# Editing a nanobody against PTS lactose/cellobiose transporter subunit IIA

The target was subunit IIA of a PTS lactose/cellobiose transporter from Enterobacterales, and the sequence used may represent one domain of it. The site was an almost entirely helical surface with a mix of charged, polar and hydrophobic side chains.

Target sequence: MDMEATVMELIINAGESRSLAMQALQAARKGVWQDVDRLMQDAADAAKRAHDVQTMLIGMAEGCGKV

Starting nanobody (VHH, 126 residues): QVQLVESGGGLVQAGDSLRLSCAASGRTDSPYFMGWFRQALGKEREFVAVISGYGGSTYYTDSVKGRFTISRDNAKNTVYLQMNSLKPEDTAVYYCARLGKNYHGGFYNEEAYDYWGQGTQVTVSS

Folding the sequences together gives this model.
Amino acid sequence: MDMEATVMELIINAGESRSLAMQALQAARKGVWQDVDRLMQDAADAAKRAHDVQTMLIGMAEGCGKV
Amino acid sequence: QVQLVESGGGLVQAGDSLRLSCAASGRTDSPYFMGWFRQALGKEREFVAVISGYGGSTYYTDSVKGRFTISRDNAKNTVYLQMNSLKPEDTAVYYCARLGKNYHGGFYNEEAYDYWGQGTQVTVSS
Repeated sequence: MDMEATVMELIINAGESRSLAMQALQAARKGVWQDVDRLMQDAADAAKRAHDVQTMLIGMAEGCGKV
Repeated sequence: QVQLVESGGGLVQAGDSLRLSCAASGRTDSPYFMGWFRQALGKEREFVAVISGYGGSTYYTDSVKGRFTISRDNAKNTVYLQMNSLKPEDTAVYYCARLGKNYHGGFYNEEAYDYWGQGTQVTVSS
């Protein structure tokens, strides 16, 4: 069971989502609107990956078959 | 369609350094997570390192932490693996891979990756 790696995986995907959202804000302030749409979509995709990893991590922490 | 081509492998002595490159070609829209795996003769392919698409975040298997560094140049669509302080145990075929669109966690599992290069041999003599 690789729980430490999965925790880091969650952190990486959540961090990427946040970083992309901040980059989209910077692009909007500069008026580079073609980048805003792409960066926001990529941020949403990273957030979905983080959610999927979180679900995997919860399943690992709960375990099964402990009877 | 995406093609990944590894290069930079070779024969070196223990303690030497070597830098692998993985050039991506074909139609790509956005940076993807990229990983390095390796397979020694007679063993299963194992995870080495991964780098995130935009943020440059990295993760390494324990046996290479502090010695290997994964990096990327998105302008060139290229990922690198800098391997320092090489040991005979690092002898393997090294593969780069791109994280798949059906990824639901486990970037250390080869099943998460859609595209693979053909590999480059690294041999470390004592």

All structures and effects on binding described here were computed, with nothing measured at the bench. Residues are numbered sequentially along each chain, without an antibody numbering scheme. Each mutant was made from and compared with the parent sequence, meaning the best nanobody up to that point.

## Ser57Ile

Ser57, in CDR2 of the nanobody, rested against target Ile12. Replacing it with isoleucine was predicted to weaken binding, and the edit was dropped. The mutant could not be placed reliably on the target, so there were no new contacts to inspect. A branched side chain may have been too bulky here.

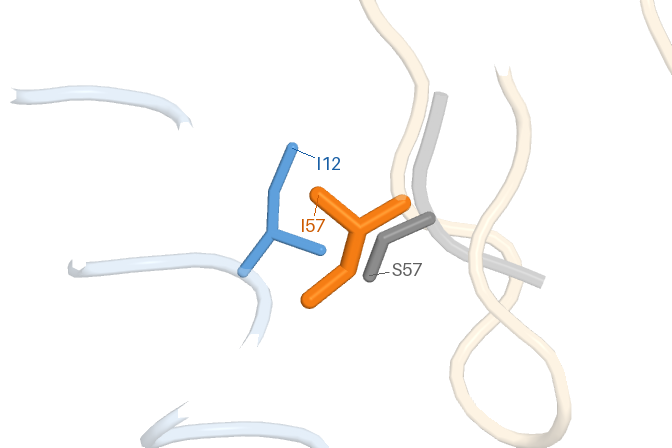
Ser57Ile beside target Ile12, with the old side chain in gray, the new one in orange and the target in blue. Throughout, dashed lines are the polar contacts of just the one model drawn; a bond that most other predictions lack is treated as absent in the text.

## Tyr59Asp and Phe107Leu

Tyr59 in CDR2 lay against target Ala5 and Met8. Phe107 in CDR3 covered target Glu9 and Ile12 and made a backbone hydrogen bond to that glutamate. With aspartate and leucine in their places, computed binding went down sharply, and neither was kept. No dependable pose emerged. Losing two aromatic surfaces was a plausible cause, but this mutant could not separate their effects.

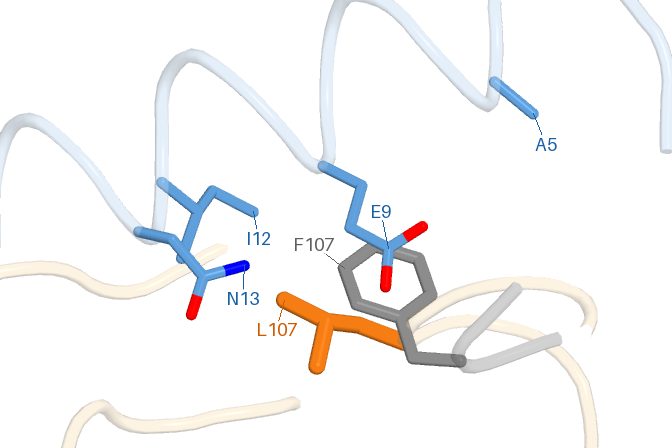
Phe107Leu with target Ala5, Glu9, Ile12 and Asn13.

## Tyr59Phe

This edit removed only the hydroxyl from the tyrosine that touched target Ala5 and Met8. Computed binding was essentially unchanged, and the parent sequence kept tyrosine. Phenylalanine touched the same two residues, suggesting that the ring did the useful work on this nonpolar patch.

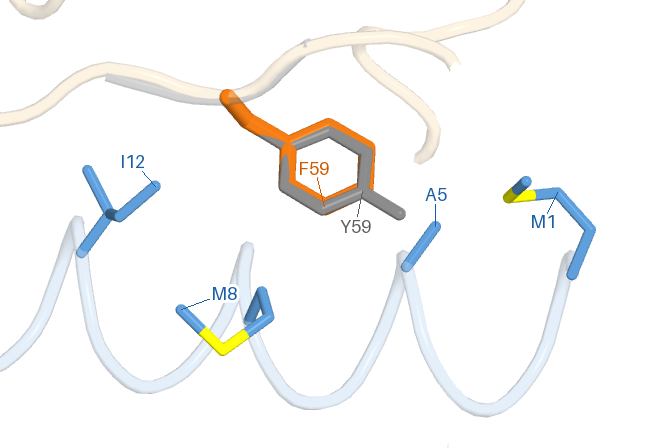
Tyr59Phe with target Met1, Ala5, Met8 and Ile12.

## Ser30Thr, Phe33Asp and Tyr108Phe

In CDR1, Ser30 hydrogen-bonded to target Asp42, and Phe33 leaned on target Ile12 and Glu16. In CDR3, Tyr108 touched target Ala5 and hydrogen-bonded to target Thr6. The triple mutant was predicted to bind worse and was set aside.

The nanobody shifted, bringing Thr30 into a hydrogen bond with target Gln23 and Phe108 against target Met1. Asp33 still touched target Ile12 but put a negative charge near target Glu16. Nanobody Lys101 gained a salt bridge to target Asp42, while Tyr54 and Gly106 lost their backbone hydrogen bonds to the target. Charge repulsion may have contributed, though no edit was isolated.

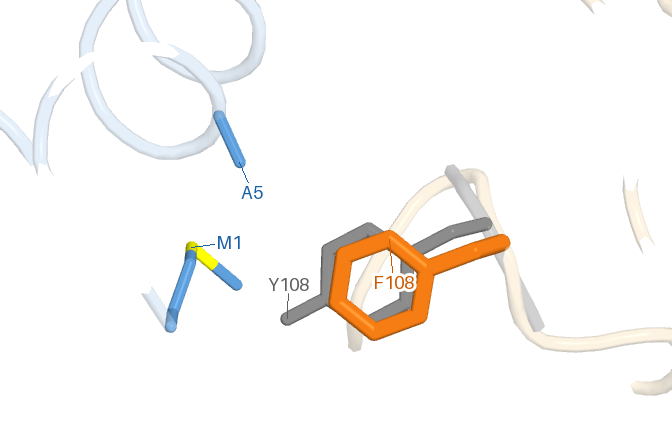
Tyr108Phe with target Met1 and Ala5, the old nanobody superimposed on the new pose.

## Tyr54Val

Tyr54 in CDR2 touched target Glu16, Leu20 and Asp42. It also hydrogen-bonded to target Arg38 and Asp42 and made a backbone hydrogen bond to target Glu16. Valine was predicted to strengthen binding, and this mutant became the parent sequence.

Val54 kept the backbone bond and the packing against target Glu16 and Leu20, giving up the rest. Lost contacts alone did not explain the gain. Perhaps a compact side chain fitted the helix more easily, while the tyrosine's hydrogen bonds offered little over bonds to water.

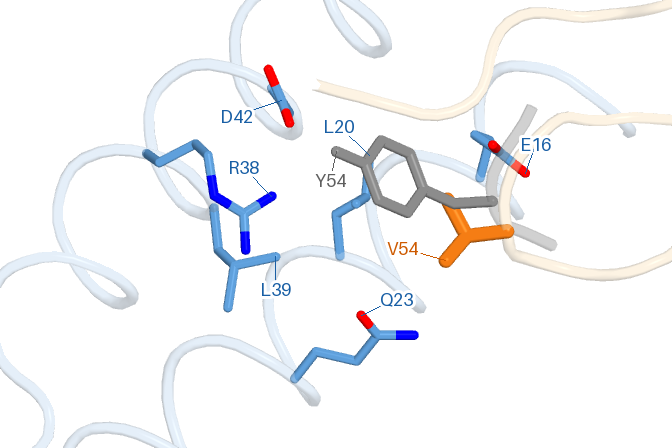
Tyr54Val with target Glu16, Leu20, Arg38 and Asp42.

## Val54Tyr, Gly100Ser and His104Phe

Val54, which sat against target Glu16 and Leu20, reverted to tyrosine alongside two CDR3 edits. Gly100 had no lasting target contact, and His104 hydrogen-bonded to target Asp52. Computed binding went down, so the parent sequence stood.

Tyr54 regained its bonds to target Arg38 and Asp42, but neither Ser100 nor Phe104 steadily engaged the target. Nanobody Lys101 picked up a salt bridge to target Asp42, and Gly106 lost its backbone bond to target Glu9. Both the reversion and the missing polar group at position 104 could have contributed.

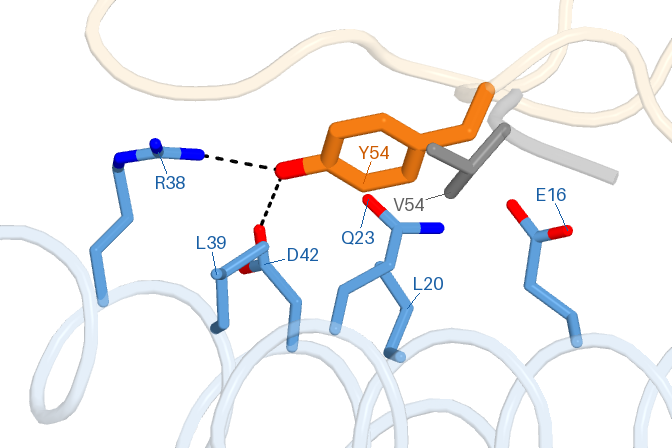
Val54Tyr with target Glu16, Leu20, Arg38 and Asp42.

## Tyr103Phe and Tyr108Phe

Two CDR3 tyrosines lost their hydroxyls. Tyr103 had hydrogen-bonded to target Glu9 and Asn13 while lying against target Glu9 and Arg49, and Tyr108 had touched target Ala5 and bonded to target Thr6. The pair was predicted to weaken binding and was discarded.

Both rings kept their packing, but their hydrogen bonds vanished, as did the contacts of nanobody Tyr59 with target Ala5 and nanobody His104 with target Asp52. At least one of these hydroxyls probably mattered, unlike the one at position 59.

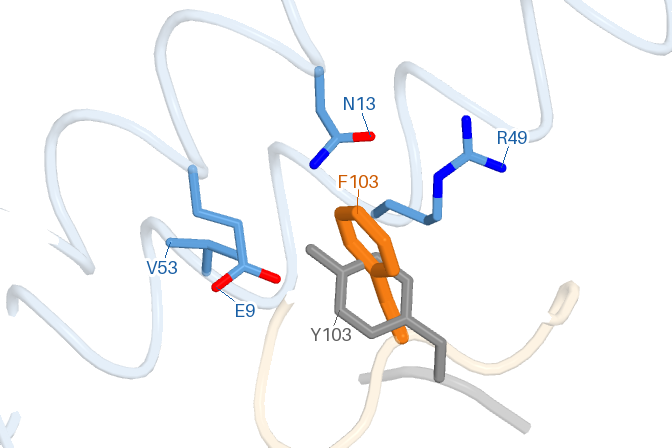
Tyr103Phe with target Glu9, Asn13, Arg49 and Val53.

## Phe107Val

Valine replaced the CDR3 ring that covered target Glu9 and Ile12. This mutant was predicted to bind far worse, and phenylalanine stayed. There was no trustworthy pose to examine, but valine was probably too short to cover the same stretch of helix.

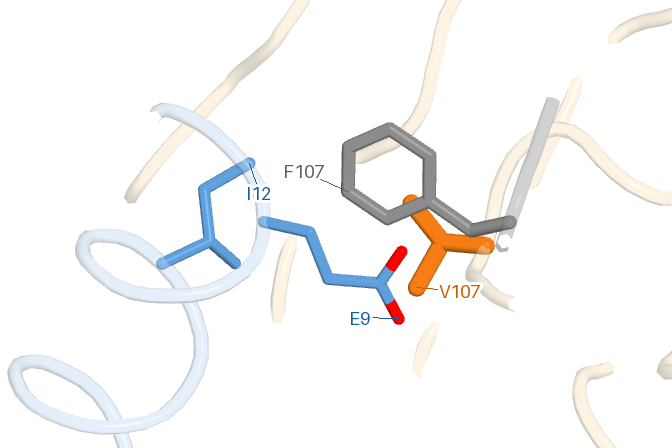
Phe107Val with target Glu9 and Ile12.

## Tyr59Asp

This time the ring against target Ala5 and Met8 became aspartate with no accompanying edit. Computed binding went down steeply, leaving the parent sequence in place.

Asp59 only grazed target Met8. Despite a few new contacts elsewhere, CDR3 lost the packing of Tyr103 and the backbone bond of Gly106 with target Glu9, plus the His104 bond to target Asp52. Since phenylalanine had been tolerated, a short, charged side chain appeared to be a poor match for this nonpolar patch.

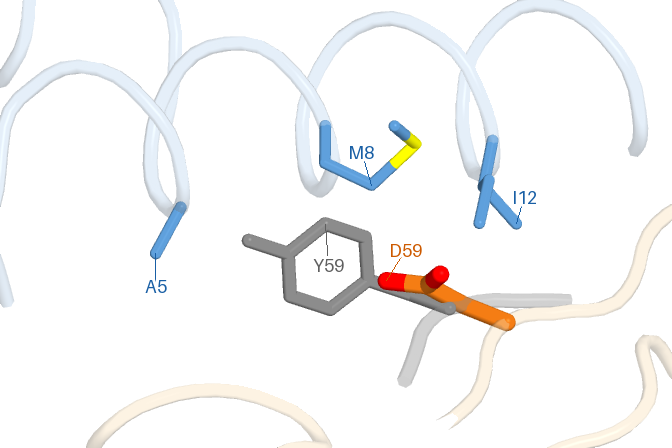
Tyr59Asp with target Ala5, Met8 and Ile12.

## Phe107His

Histidine put a smaller, more polar ring where Phe107 met target Glu9 and Ile12. The edit was predicted to weaken binding greatly and was not kept. The binding pose was again uncertain. Taken with valine, this suggested that the position needed both size and hydrophobicity.

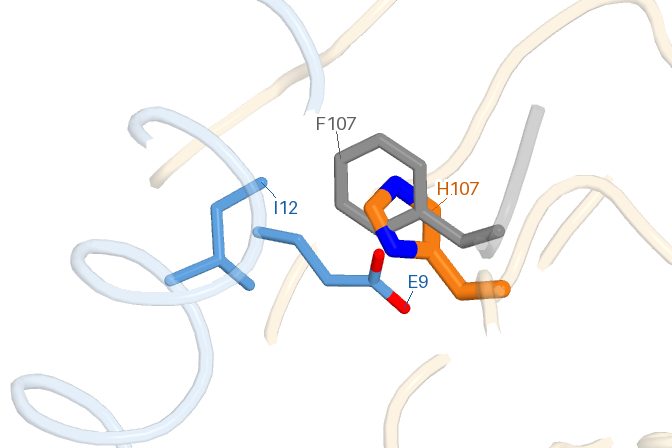
Phe107His with target Glu9 and Ile12.

## Ser57Val and Asn109Leu

Ser57 touched target Ile12, whereas Asn109 in CDR3 had no consistent partner on the target. The double mutant was predicted to bind worse and went no further. Val57 still met target Ile12, and Leu109 just brushed target Met56. As with isoleucine, branching at position 57 may have been unwelcome, although the leucine could also have been responsible.

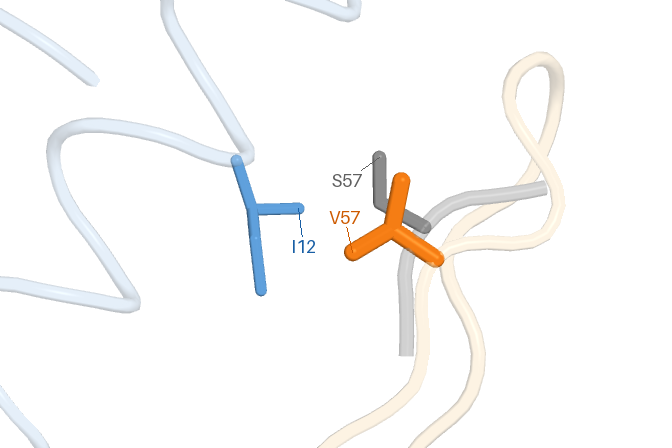
Ser57Val with target Ile12.

## Val54Met, Gly106Arg and Phe107Trp

All three edits added bulk. Val54 lay against target Glu16 and Leu20, Gly106 made a backbone hydrogen bond to target Glu9, and Phe107 covered target Glu9 and Ile12. Computed binding went down, and none was carried forward.

In a shifted pose, Met54 traded target Leu20 for Gln23, Arg106 formed a salt bridge with target Glu9 and reached target Thr6 and Met56, and Trp107 extended to target Met8. However, nanobody Ser52, His104 and Tyr108 lost their hydrogen bonds to target Glu16, Asp52 and Thr6, respectively. The added bulk may have bought new contacts at the expense of better ones.

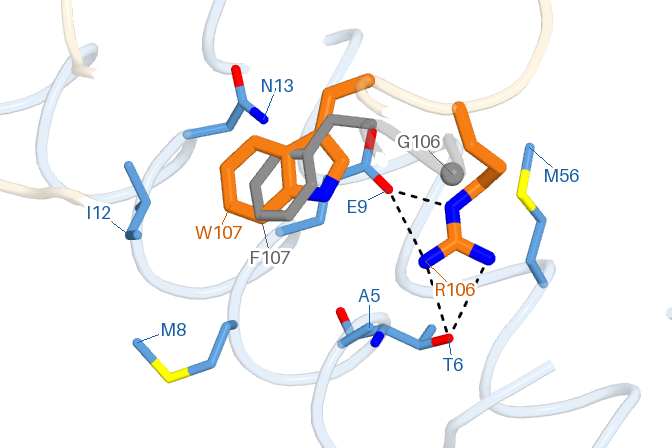
Phe107Trp and Gly106Arg with target Thr6, Met8, Glu9, Ile12 and Met56.

## Gly55Phe, Tyr103Ser and Phe107Tyr

Gly55 in CDR2 made a backbone hydrogen bond to target Glu16. Tyr103 engaged target Glu9, Asn13 and Arg49, and Phe107 rested on target Glu9 and Ile12. Together the edits were predicted to weaken binding severely, and the parent sequence was retained. No reliable pose was found. Removing the ring at 103 or adding polarity at 107 could have been costly, but an effect from position 55 could not be excluded.

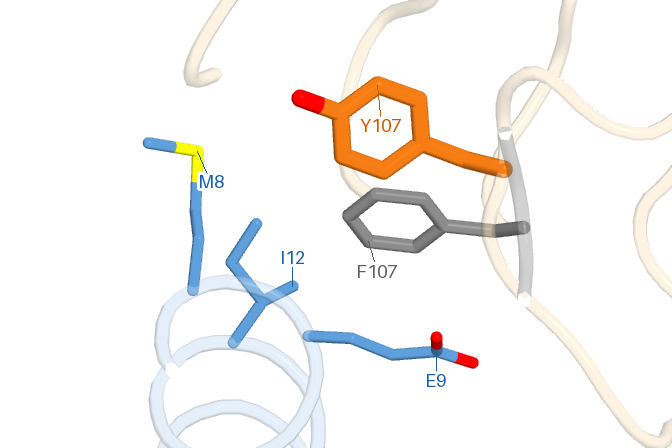
Phe107Tyr with target Met8, Glu9 and Ile12.

## Gly55Ile

Gly55, whose only contact was its backbone bond to target Glu16, received a branched hydrophobic side chain. Computed binding went up, and Ile55 joined Val54 in the parent sequence.

The isoleucine preserved that bond and settled against target Gly15 and Ser19, while nanobody Ser52 gained packing against target Glu16. Small residues one helical turn apart can leave a shallow hollow, which the isoleucine probably filled.

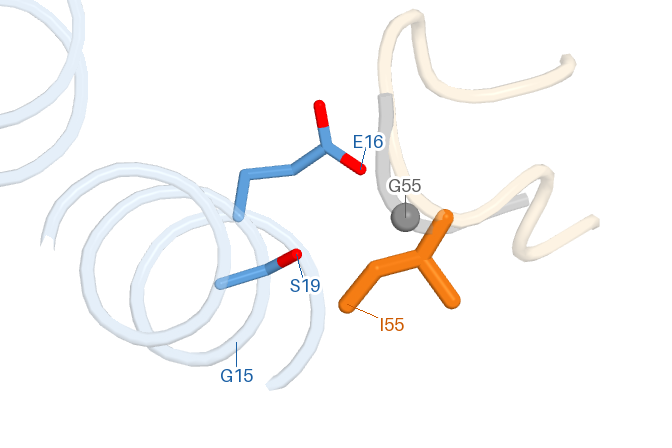
Gly55Ile with target Gly15, Glu16 and Ser19.

## Pro31Arg, His104Lys and Asn109Arg

Each edit introduced a positive side chain. Pro31 in CDR1 and Asn109 had no persistent target contacts, and His104 hydrogen-bonded to target Asp52. The mutant was predicted to bind better, so all three were carried forward.

Arg31 formed a salt bridge with target Asp42 and Lys104 formed one with target Asp52, while Arg109 only skimmed target Met56. Nanobody Ile55 also gained contact with target Glu16. A better charge match to this acidic surface was the likely reason, though no single edit could be credited.

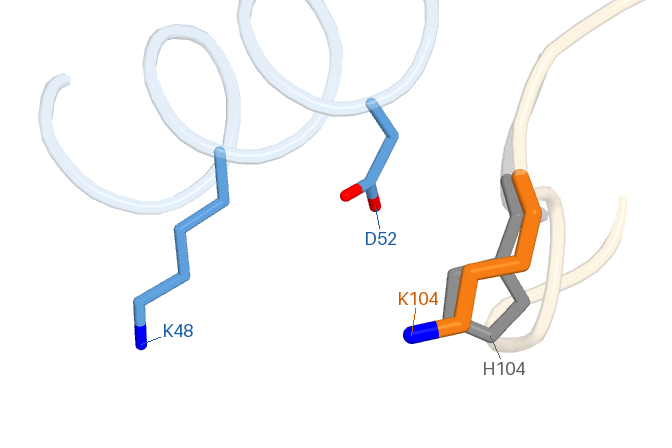
His104Lys with target Lys48 and Asp52.

## Gly53Ala and Gly100Pro

Gly53 in CDR2 made a backbone hydrogen bond to target Glu16, and Gly100 had no stable contact with the target. Replacing both was predicted to strengthen binding, and the mutant became the parent sequence.

Ala53 kept the bond, and Pro100 gained no lasting contact. Nanobody Lys101, however, formed a salt bridge with target Asp42 and a backbone hydrogen bond to target Arg49. Meanwhile, Arg31 let go of target Asp42, and Ile55 lost its packing against target Glu16. Alanine and proline restrict the backbone more than glycine does, so either or both may have steadied a useful loop shape.

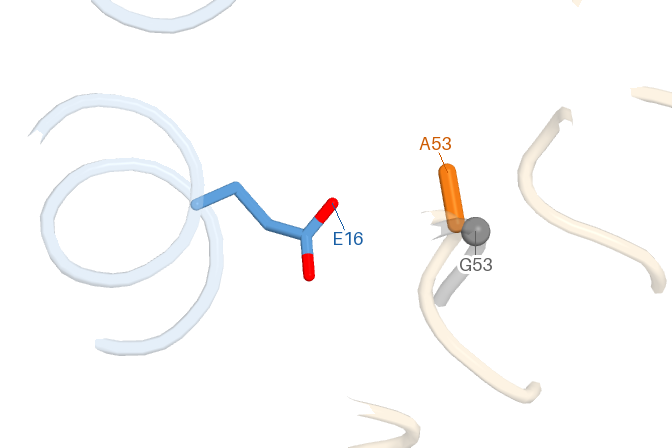
Gly53Ala with target Glu16.

## Lys101Leu

Leucine replaced the CDR3 lysine that paired with target Asp42 and made a backbone bond to target Arg49. Computed binding went down by a large margin, and lysine was retained. Leu101 touched target Asp42 but made neither polar interaction, and nanobody Gly106 lost its bond to target Glu9. Setting a hydrophobic group against a carboxylate while removing its charge partner was probably costly.

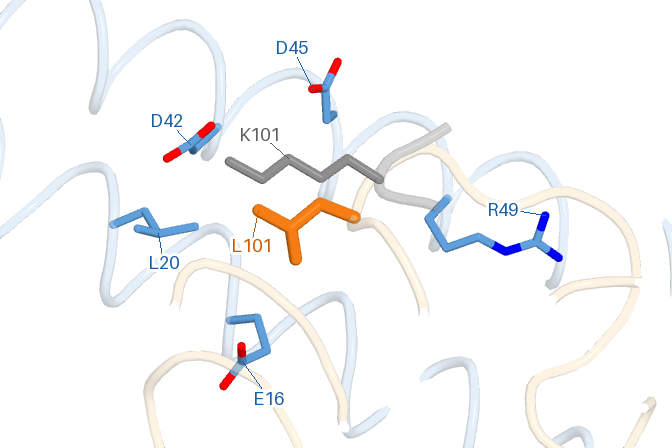
Lys101Leu with target Glu16, Leu20, Asp42, Asp45 and Arg49.

## What this target wants from a binder

The best design carried Pro31Arg, Gly53Ala, Tyr54Val, Gly55Ile, Gly100Pro, His104Lys and Asn109Arg. It was predicted to bind far better than the starting nanobody, with a confidently modelled interface.

Final sequence: QVQLVESGGGLVQAGDSLRLSCAASGRTDSRYFMGWFRQALGKEREFVAVISAVIGSTYYTDSVKGRFTISRDNAKNTVYLQMNSLKPEDTAVYYCARLPKNYKGGFYREEAYDYWGQGTQVTVSS

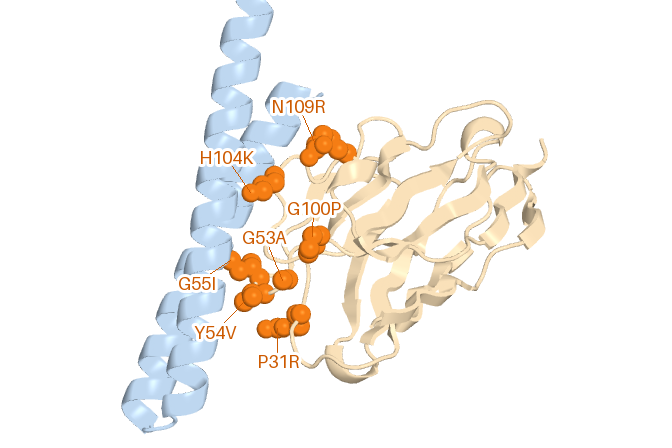
The whole final complex, with the target in pale blue, the nanobody in pale orange and side chains that differ from the start as orange spheres.

The predictions favored aromatic cover along the target helix from Ala5 to Glu16. Nanobody position 107 did best with phenylalanine, position 59 accepted tyrosine or phenylalanine, and Phe33 stayed against target Ile12 and Glu16. Tyrosines at nanobody positions 103 and 108 were preferred as a pair, probably for their hydrogen bonds. In CDR2, the favored arrangement held target Glu16 through Ser52 and backbone bonds from positions 53 to 55, with aliphatic side chains at 54 and 55 and a small serine at 57.

Near target Asp42 and Asp52, the predictions favored positive charge, most clearly at nanobody Lys101, although its salt bridge also appeared in mutants predicted to bind worse. The case for the other charges was less certain: in the final model, nanobody Arg31 and Lys104 no longer showed their salt bridges, and Lys104 lay near the like charge of target Lys48. Less flexible residues at nanobody positions 53 and 100 were favored together.

The predictions argued against aspartate at nanobody position 59, smaller or more polar residues at 107, isoleucine at 57 and leucine at 101. They also gave no support to adding contacts for their own sake, since Val54 improved computed binding while touching less of the target than the tyrosine it replaced.